Researcher: The target is a putative pterin-4-alpha-carbinolamine dehydratase from a bacterium, an enzyme family that helps recycle the pterin cofactor used by aromatic amino acid hydroxylases. The binder is an antibody Fv, with a heavy chain (HC) and a light chain (LC).
Target sequence: MSNLKDEKCVPCMGGIPPLSLAAIRTYQPEAPDWELLEEDGIQKIRRNFAFDKYPLALAFVQQVGMLAEDEGHHPVMVVEWGRVTVTWWTHKIKGLHRNDFIMAAKSDDLYQALVAN
Starting binder, HC then LC: VH: QVQLQESGPGLVKPSQTLSLSCTVSGGSSSKRRSADSWIRQYPGKGLEWIGYIILKGMTNYNPSLKSRITISQHTSENQFSLKLNSVTVADTAVYYCARLELPTRRAKNRRIWGQGTMVTVSS VL: QSVLTQPPSASGSPGQSVTISCTGTSSEIVSDGSLSWYQHHPGKAPKLIISEASKRPSGVPDRFSGSKSGNTASLTVSGLQAEDEAEYYCSSITYNASRVFGGGTKLTVL

Here is the predicted structure of the unmutated complex.
């Protein structure tokens, strides 16, 4: 299994099916802290990121946002005191794509660089 | 055991571009995800953070230096570099590279510093 | 000017305790999770001695301790030894996710 964090997102063409559960299980080890969930029939992955200062939470959101723009794939993010919630899925296919796991893994790296560096 | 070593010219003339490299050796020879930083220390003064790069292109630079800095990661990720444009005597410092090795399923993160290289900006 | 203020110097005799302060210029600067102290002997790499305000990495003597109250961090070196003579820097993350260092404190062992 290659490291998803080394990959770039690829354009997602509509009309392909979302990842099967079996495929999702092959990617989850690369993003182990991300919860698989389903909302209105759409599978998504989500992680809560903890912060002890609100400005650091805002900085994290800005970094994930810039990553999203660079890769052409964008998440939902909710910022609140003590926490940022990031949710990845692919709108065009109404479910999960390999790109979502690539971006989840990269979101984890941005968090670690921010809080551990 | 991972080691970092800075390399580059010890003397640079004012208005030129300072170019430094950091070579990462030891430990695992495979690519490792990292946030790679440059820090400098003025003679007789404190440390100043220059910036870091992560994910082969996402940068965060010290705002006071931002317009003059480029930090790059090498394709193998065992080397990264700093370019500082339009140097003046005020850029004379010891330059350090540092790597934050990001966690894996089996390893926690780790911070490693180089020993530093002296750069003098003088006519 | 540094956004983290440290006294420029400190001194003590062997066996004594010395405390070095680090105060942020804004209440949002000093984060527990990003607050670090570095020991730097000239000619060598800086060495991390305190992380996350008060945690001591493996291999750092227990005579080094760190604490934080509000926007002020403190590094205490107890049982001072000659080898502790060095420059000490605090470091934290600013609002824009940039890391900053304090101006440094030159600790002299008398």
């Amino acid at each position: 299994m290659s490291n998803l964090k080394d990959e770039k997102c690829v354009p997602c063409m509509g009309g392909i099916p979302p990842l099967s559960l079996a495929a999702i299980r092959t990617y989850q080890p690369e993003a182990p802290d991300w919860e698989l969930l389903e909302e209105d029939g759409i599978q998504k992955i989500r992680r809560n990121f903890a912060f002890d200062k609100y400005p650091l939470a805002l900085a994290f959101v800005q970094q994930v946002g810039m990553l999203a723009e660079d890769e052409g794939h964008h998440p939902v993010m909710v910022v609140e005191w003590g926490r940022v919630t990031v949710t990845w899925w692919t709108h065009k296919i109404k479910g999960l794509h390999r790109n979502d796991f690539i971006m989840a893994a990269k979101s984890d790296d941005l968090y670690q660089a921010l809080v551990a560096n | 055991q991972v080691q970092l070593q800075e390399s580059g010219p010890g003397l640079v003339k004012p208005s030129q571009t300072l170019s430094l490299s950091c070579t990462v050796s030891g430990g695992s020879s495979s690519k490792r995800r990292s946030a790679d930083s440059w820090i400098r220390q003025y003679p007789g003064k404190g440390l100043e953070w220059i910036g870091y790069i992560i994910l082969k292109g996402m940068t965060n630079y010290n705002p006071s230096l931002k317009s003059r800095i480029t930090i790059s990661q090498h394709t193998s990720e065992n080397q990264f570099s700093l370019k500082l444009n339009s140097v003046t005597v005020a850029d004379t410092a010891v330059y350090y590279c540092a790597r934050l090795e990001l966690p894996t399923r089996r390893a926690k993160n780790r911070r490693i510093w180089g020993q530093g290289t002296m750069v003098t900006v003088s006519s | 000017q540094s956004v983290l203020t440290q006294p420029p110097s400190a001194s003590g005799s062997p066996g004594q305790s010395v405390t070095i302060s680090c105060t942020g210029t804004s209440s949002e600067i000093v984060s527990d999770g990003s607050l670090s102290w570095y020991q730097h002997h000239p000619g060598k790499a800086p060495k991390l001695i305190i992380s996350e305000a008060s945690k001591r990495p493996s291999g750092v003597p227990d005579r080094f301790s760190g604490s934080k109250s509000g926007n002020t961090a403190s590094l205490t070196v107890s049982g001072l030894q000659a080898e502790d003579e060095a420059e000490y820097y605090c470091s934290s993350i600013t609002y824009n996710a940039s890391r900053v260092f304090g101006g440094g404190t030159k600790l002299t062992v008398l």
How does this starting design sit on the target?

Modeller: It covers two neighbouring helical stretches, target Pro55 to Asp70 and target Lys106 to Ala116, plus the tail at target Asn117. Binder numbering simply counts along each chain. HC Ile54, Leu55 and Met58 form an apolar patch over target Met66, Leu67, Asp109 and Leu110. HC Tyr52 hydrogen-bonds to target Gln63, and HC Leu100 and Leu102 cover the end of the second helix. HC Arg33 forms a salt bridge with target Asp109, though it also lies near target Lys5, a like charge. On the other side, LC Ile93 fits against target Leu56 and Leu114, while LC Arg99 hydrogen-bonds to the backbone of target Asn117. Both the structures and the effects on binding are computed, and no experiment has tested them.

Researcher: Start with histidine in place of HC Ile54, which lies against target Asp109 and Leu110. Does this edit weaken or strengthen the binder's grip on the target?

Modeller: It weakens it, and by a large margin in the predictions, so the starting design remains the incumbent. The model cannot place His54 with any certainty, so no new contacts can be read. A likely reason is that histidine is more polar than isoleucine and suits this largely apolar spot poorly.

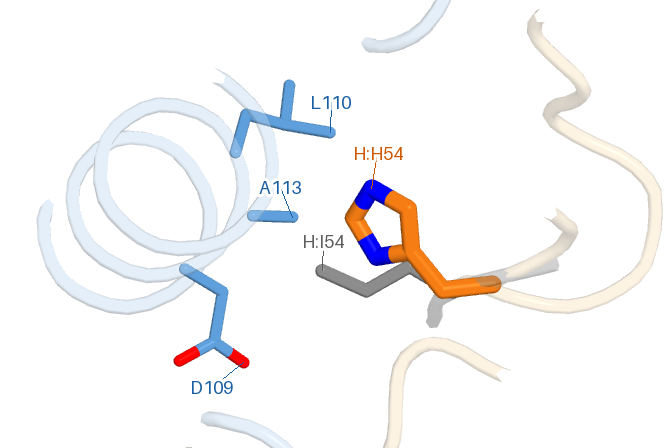
Histidine in place of HC Ile54, near target Asp109, Leu110 and Ala113, with the old side chain gray, the new one orange and the target residues blue. Throughout, dashed lines are the polar contacts of just the one model drawn; some don't hold up in repeat predictions, and the text doesn't count them.

Researcher: HC Asn109 hydrogen-bonds to target Gln112. Should arginine in place of Asn109 go into the affinity-maturation round?

Modeller: It is optional; predicted binding is about the same, and the incumbent stays. Arg109 keeps the hydrogen bond to target Gln112 and also rests on target Ala116. Retaining the polar link probably explains the even result, with the added contact bringing no visible gain.

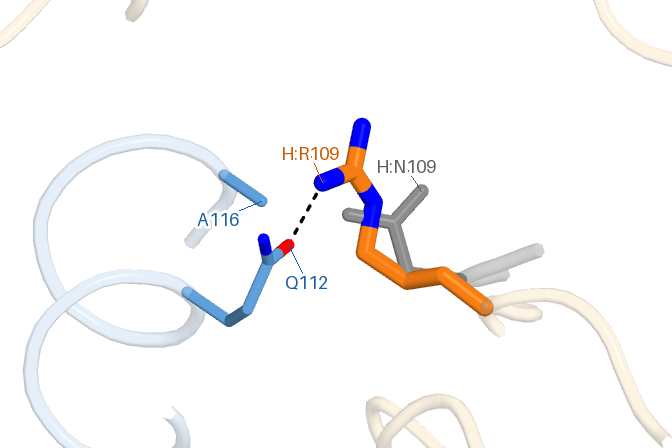
Arginine in place of HC Asn109, beside target Gln112 and Ala116.

Researcher: On the light chain, Ile93 sits against target Leu56 and Leu114. Would a variant with tyrosine in place of LC Ile93 outcompete the incumbent?

Modeller: No, plausibly it would lose; it is predicted to bind worse, and the incumbent is kept. Tyr93 has no dependable position in the model, so its contacts stay unknown. Tyrosine is larger than isoleucine and carries a polar hydroxyl, so it may simply fit badly between two leucines.

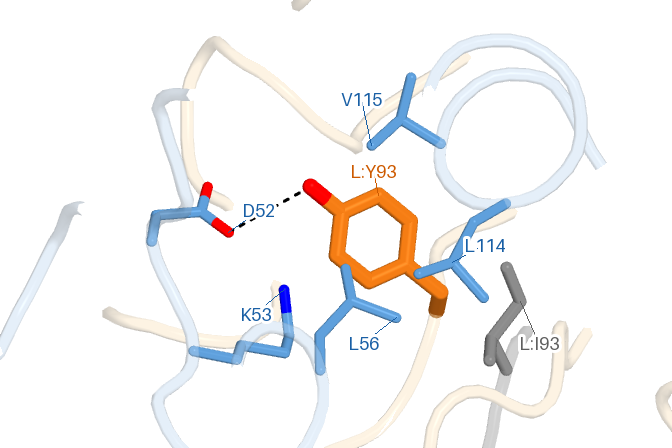
Tyrosine in place of LC Ile93, with target Asp52, Lys53, Leu56, Leu114 and Val115.

Researcher: HC Tyr52 hydrogen-bonds to target Gln63 and covers target Ala113. How should asparagine in place of Tyr52 be ranked against the incumbent?

Modeller: Below it, by prediction, so the incumbent does not change. Asn52 makes only slight contact with target Asn117. HC Asn60 picks up a hydrogen bond to target Gln63, but HC Ile54 loses its contact with target Asp109. The shorter side chain gives up the aromatic surface of tyrosine, and the replacement hydrogen bond apparently doesn't make up for that.

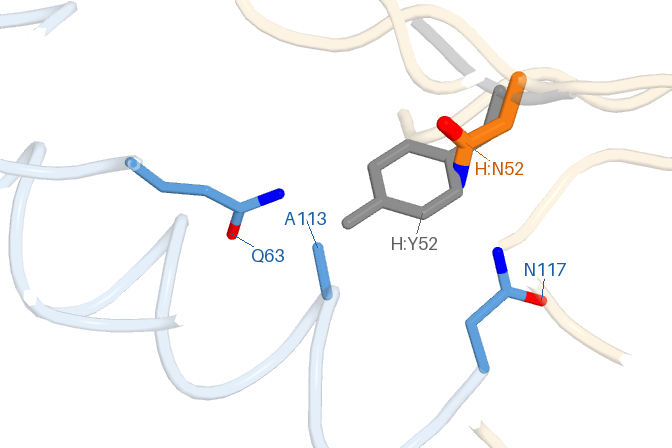
Asparagine in place of HC Tyr52, near target Gln63, Ala113 and Asn117.

Researcher: HC Leu100 lies over target Ala116 and Asn117. Does tyrosine in place of Leu100 disrupt the binder's association with the target?

Modeller: Yes, association is predicted to be disrupted, and the incumbent holds. The model gives no reliable placement for Tyr100, so the contacts don't explain the loss. All that can be said is that a leucine contact is replaced by something uncertain.

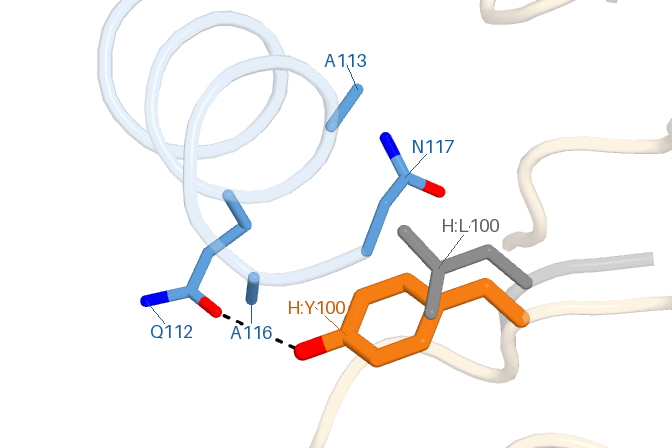
Tyrosine in place of HC Leu100, with target Gln112, Ala113, Ala116 and Asn117.

Researcher: HC Met58 packs against target Met66 and Leu67. Predict the consequence of isoleucine in place of Met58 for target engagement.

Modeller: Probably stronger engagement; the variant is predicted to be better and becomes the incumbent. Ile58 still covers target Met66 and Leu67, and now also reaches target Gln63 and Leu110. HC Arg33 is no longer listed close to the like charge of target Lys5. The wider apolar contact of the branched side chain is the likely reason.

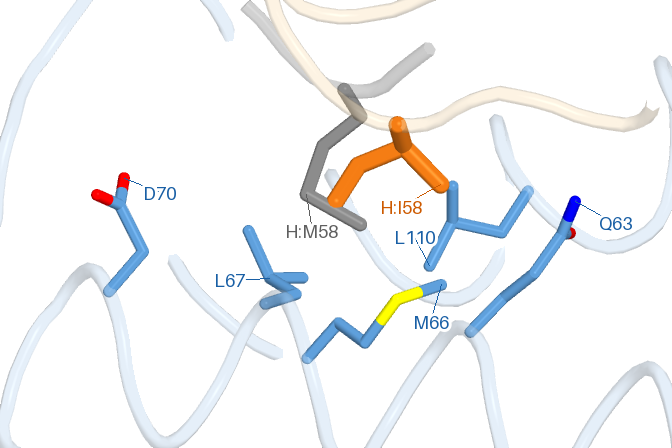
Isoleucine in place of HC Met58, among target Gln63, Met66, Leu67, Asp70 and Leu110.

Researcher: Now two edits together on that incumbent: tyrosine in place of HC Leu100, which touches target Ala116 and Asn117, and valine in place of LC Tyr95, which touches target Lys53 and Pro55. Do they weaken or strengthen the grip?

Modeller: They strengthen it, according to the predictions, and the pair is carried forward as the new incumbent. This time Tyr100 is placed: it hydrogen-bonds to target Gln112 and lies against target Gln112 and Asn117. LC Val95 keeps both of its predecessor's contacts. Two hydrogen bonds disappear, from HC Ser37 to target Asn117 and from LC Ser31 to target Asp52. Tyr100's new polar link may help, but this variant alone can't divide the credit.

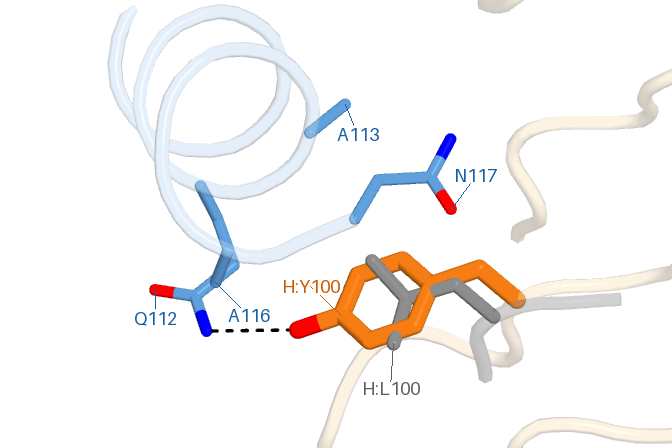
Tyrosine in place of HC Leu100, from the paired variant, with target Gln112, Ala113, Ala116 and Asn117.

Researcher: Then separate them. LC Val95 touches target Lys53 and Pro55. Should tyrosine in place of Val95, with HC Tyr100 kept, go into the affinity-maturation round?

Modeller: Optional; binding is predicted to be about the same, and the incumbent keeps Val95. Tyr95 still rests on target Pro55 but no longer on target Lys53. Either side chain seems to cover the proline well enough. By inference, most of the pair's gain comes from HC Tyr100. Yet that same edit lost when HC Met58 was present, so its value may depend on its surroundings, in a way the contacts don't reveal.

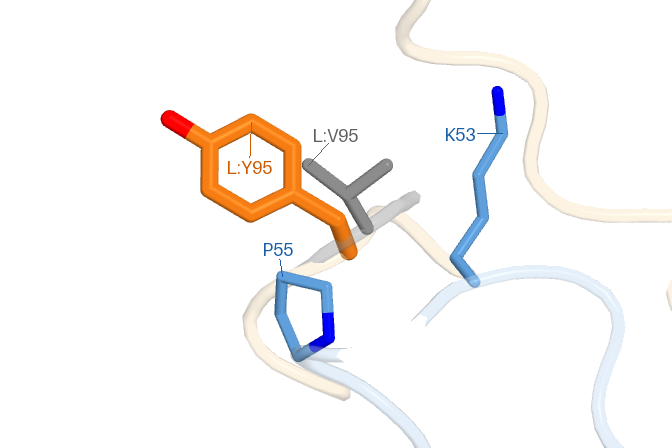
Tyrosine in place of LC Val95, beside target Lys53 and Pro55.

Researcher: LC Val30 lies against target Lys53. Would a variant with alanine in place of Val30 outcompete the incumbent?

Modeller: Yes, plausibly it would; it is predicted to be better, and it takes over as the incumbent. Ala30 itself only grazes target Asp52, Lys53 and Leu56. Elsewhere, LC Ser31 gains a hydrogen bond to the backbone of target Val115, HC Tyr100 reaches target Ala113, and HC Arg111 reaches target Asn117. HC Tyr52 loses target Ala113, and LC Ile93 loses target Val115. The smaller side chain may let its neighbours settle closer, though that is only an inference.

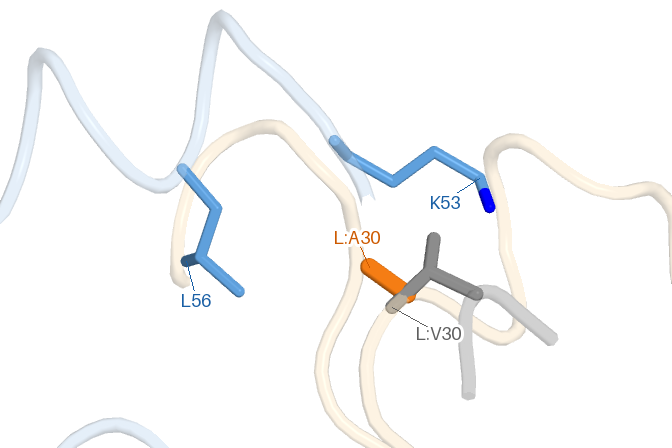
Alanine in place of LC Val30, near target Lys53 and Leu56.

Researcher: LC Ser34 forms a backbone-to-backbone hydrogen bond with target Val115. How should arginine in place of Ser34 be ranked against the incumbent?

Modeller: Far below it, in the predictions, so the incumbent is retained. The whole binder shifts on the target, and the backbone bond to target Val115 is gone. Arg34 merely brushes target Ala50 and Tyr111. HC Tyr100 also loses its hydrogen bond to target Gln112, and HC Leu55 its contact with target Leu67. A long, charged side chain is probably too big for this close approach.

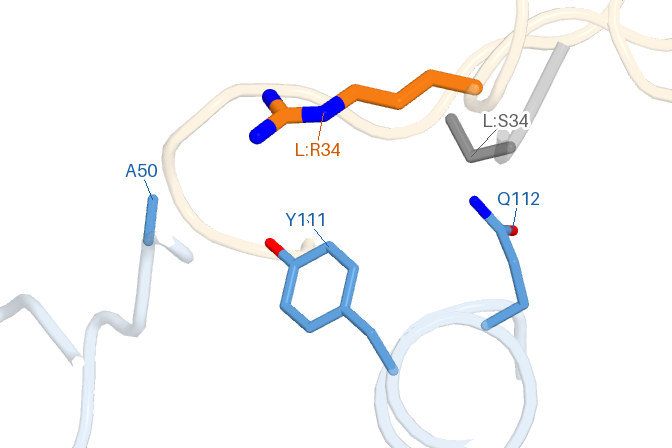
Arginine in place of LC Ser34, with the old binder laid onto the new pose and target Ala50, Tyr111 and Gln112 drawn.

Researcher: Next door, LC Gly33 has only slight contact with target Val115, Ala116 and Asn117. Does glutamate in place of Gly33 disrupt association?

Modeller: No, association is predicted to be essentially unaffected, and the incumbent stays. Glu33 lies against target Val115, and HC Tyr100 gains target Ala116. In exchange, HC Arg111 loses target Asn117, LC Ser31 loses its packing on target Val115, and LC Ile93 loses target Leu114. Gains and losses appear to offset each other.

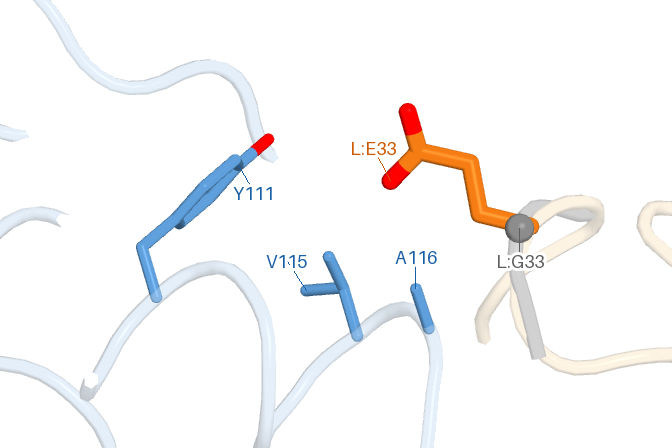
Glutamate in place of LC Gly33, with target Tyr111, Val115 and Ala116.

Researcher: Another pair: valine in place of HC Ile54, which now touches target Asp109, and glycine in place of LC Ser34, with its backbone bond to target Val115. Predict the consequence for target engagement.

Modeller: Probably no change in engagement, so the incumbent remains. Gly34 keeps the backbone bond. Val54 moves its contact to target Ala113, while HC Leu55 takes up target Asp109. LC Ile93, however, loses target Leu56 and Leu114. Both edits preserve the basic character of their positions, which may be why little changes, but a pair could also hide opposing effects.

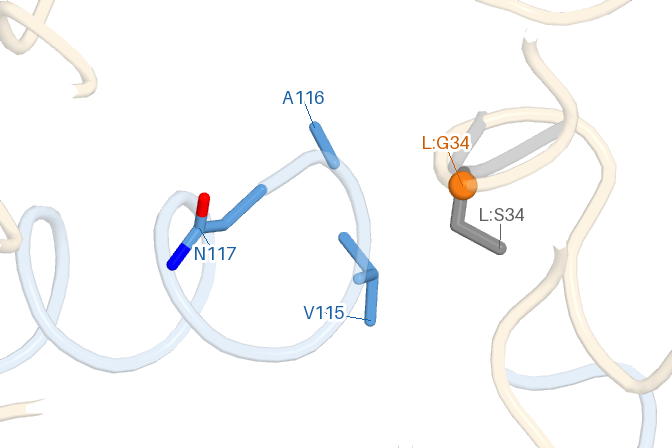
Glycine in place of LC Ser34, from the paired variant, near target Val115, Ala116 and Asn117.

Researcher: Take glycine in place of LC Ser34 alone, then, with the same backbone bond at stake. Does it weaken or strengthen the grip?

Modeller: Neither; the predicted grip is about the same, and the incumbent is unchanged. The bond to target Val115 survives again. LC Ile93 trades target Leu56 for target Val115 and Ala116. Since that bond doesn't involve the serine side chain, losing the side chain plausibly costs little.

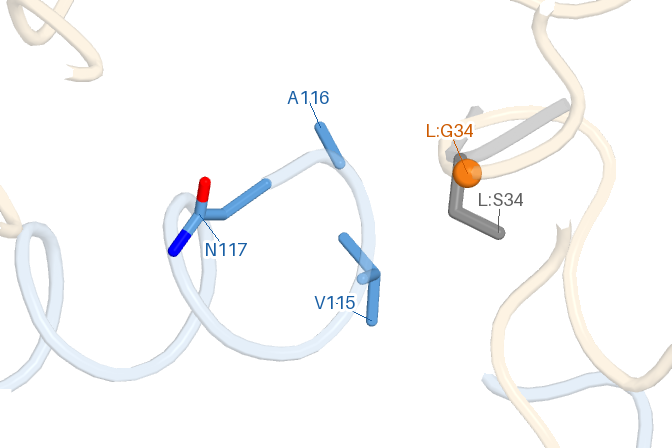
Glycine in place of LC Ser34 as a single edit, with target Val115, Ala116 and Asn117.

Researcher: And valine in place of HC Ile54 alone, where isoleucine touches target Asp109: should it go into the affinity-maturation round?

Modeller: Optional; binding is predicted to be about the same, and the incumbent keeps isoleucine. Val54 rests on target Ala113, and HC Leu55 covers target Asp109 in its place. HC Arg111 loses target Asn117, and LC Ser31 its packing on target Val115. Valine is smaller but still branched and apolar, which probably keeps it acceptable where histidine is not.

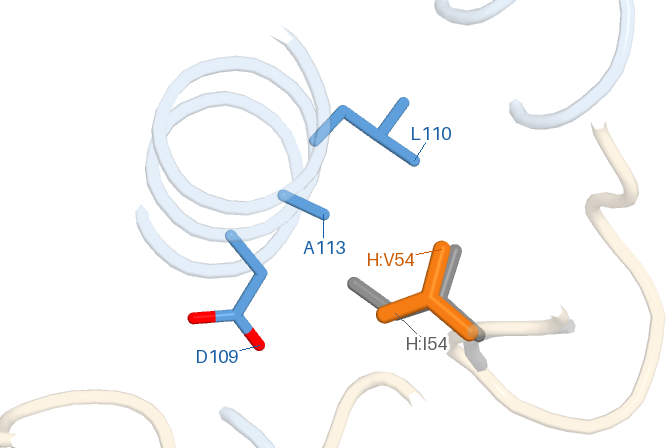
Valine in place of HC Ile54, near target Asp109, Leu110 and Ala113.

Researcher: Back to LC Gly33, lightly touching target Val115, Ala116 and Asn117. Would leucine in place of Gly33 outcompete the incumbent?

Modeller: Plausibly not; they look evenly matched in the predictions, and the incumbent stays. Leu33 lies on target Val115 and Ala116, while LC Ser31 loses its packing on target Val115. As with glutamate, the larger side chain finds a contact without a predicted benefit, so this position seems tolerant.

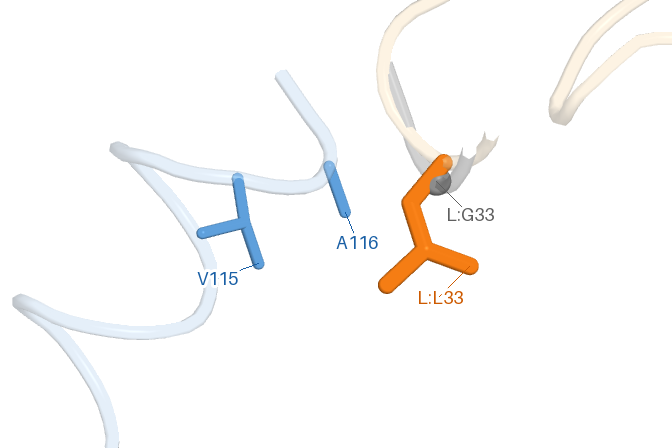
Leucine in place of LC Gly33, beside target Val115 and Ala116.

Researcher: HC Asn60 just grazes target Gln63 and Leu114. How should tyrosine in place of Asn60 be ranked against the incumbent?

Modeller: Far below it, by prediction, and the incumbent is kept. That is surprising from the local contacts alone: Tyr60 hydrogen-bonds to the backbone of target Ala59 and packs against target Gln63. But HC Tyr100 loses its packing on target Gln112 and Ala113. The bulk of the new ring may disturb the fit, though the contacts don't fully account for so large a drop.

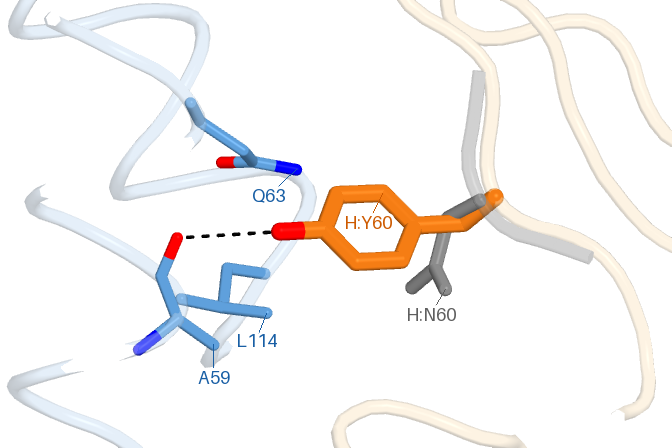
Tyrosine in place of HC Asn60, with target Ala59, Gln63 and Leu114.

Researcher: HC Ile58 covers target Gln63, Met66, Leu67 and Leu110. Does valine in place of Ile58 disrupt association?

Modeller: No, association is predicted to be about the same, and the incumbent stands. Val58 keeps all four contacts. Another branched, apolar side chain evidently covers the same surface in the model.

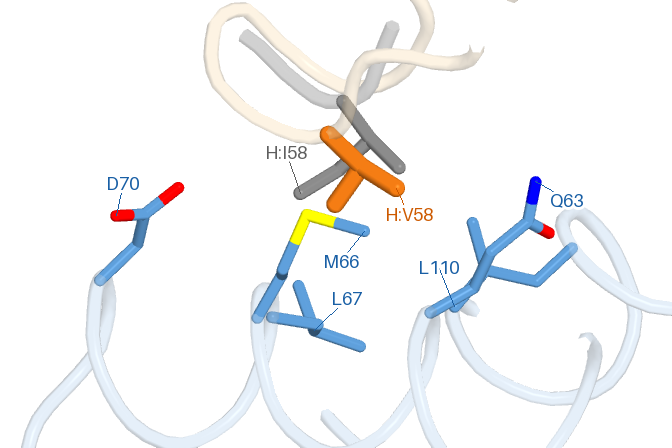
Valine in place of HC Ile58, among target Gln63, Met66, Leu67, Asp70 and Leu110.

Researcher: Which design is the overall best, then?

Modeller: The incumbent that carries HC Ile58, HC Tyr100, LC Val95 and LC Ala30. It is predicted to bind far better than the starting design, and its modelled interface is confident.
Best design, HC then LC: VH: QVQLQESGPGLVKPSQTLSLSCTVSGGSSSKRRSADSWIRQYPGKGLEWIGYIILKGITNYNPSLKSRITISQHTSENQFSLKLNSVTVADTAVYYCARYELPTRRAKNRRIWGQGTMVTVSS VL: QSVLTQPPSASGSPGQSVTISCTGTSSEIASDGSLSWYQHHPGKAPKLIISEASKRPSGVPDRFSGSKSGNTASLTVSGLQAEDEAEYYCSSITVNASRVFGGGTKLTVL

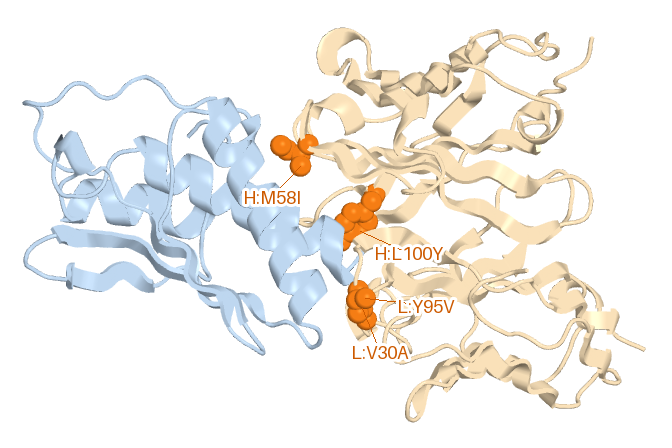
The whole final complex, with the target pale blue, the binder pale orange, and the side chains that differ from the start shown as orange spheres.

Researcher: What does this target want from a binder?

Modeller: The predictions favor an apolar heavy-chain patch over the two helices. HC 58 does best with a branched apolar side chain, isoleucine or valine, over target Met66, Leu67 and Leu110. HC 54 accepts the same two but not histidine. HC 52 favors tyrosine, which pairs with target Gln63, over the shorter asparagine.

At HC 100, tyrosine looks favorable beside target Gln112, but only with isoleucine at HC 58; with methionine there, it is predicted to lose. HC 109 can be asparagine or arginine, as both keep a hydrogen bond to target Gln112. HC Arg33 keeps its salt bridge with target Asp109 in the best design, though no edit tests it.

On the light chain, position 34 should stay small, serine or glycine, to preserve the backbone bond to target Val115. Position 30 favors alanine over valine, and position 93 isoleucine over tyrosine, against target Leu56 and Leu114. Positions 33 and 95 are more forgiving: glycine, glutamate and leucine look equivalent at the first, valine and tyrosine at the second.

What to avoid is bulk where the chains run close to the target, as with arginine at LC 34 or tyrosine at HC 60, and a polar swap inside the apolar patch. An added contact is no guarantee either: tyrosine at HC 60 gains a hydrogen bond and is still predicted to bind far worse.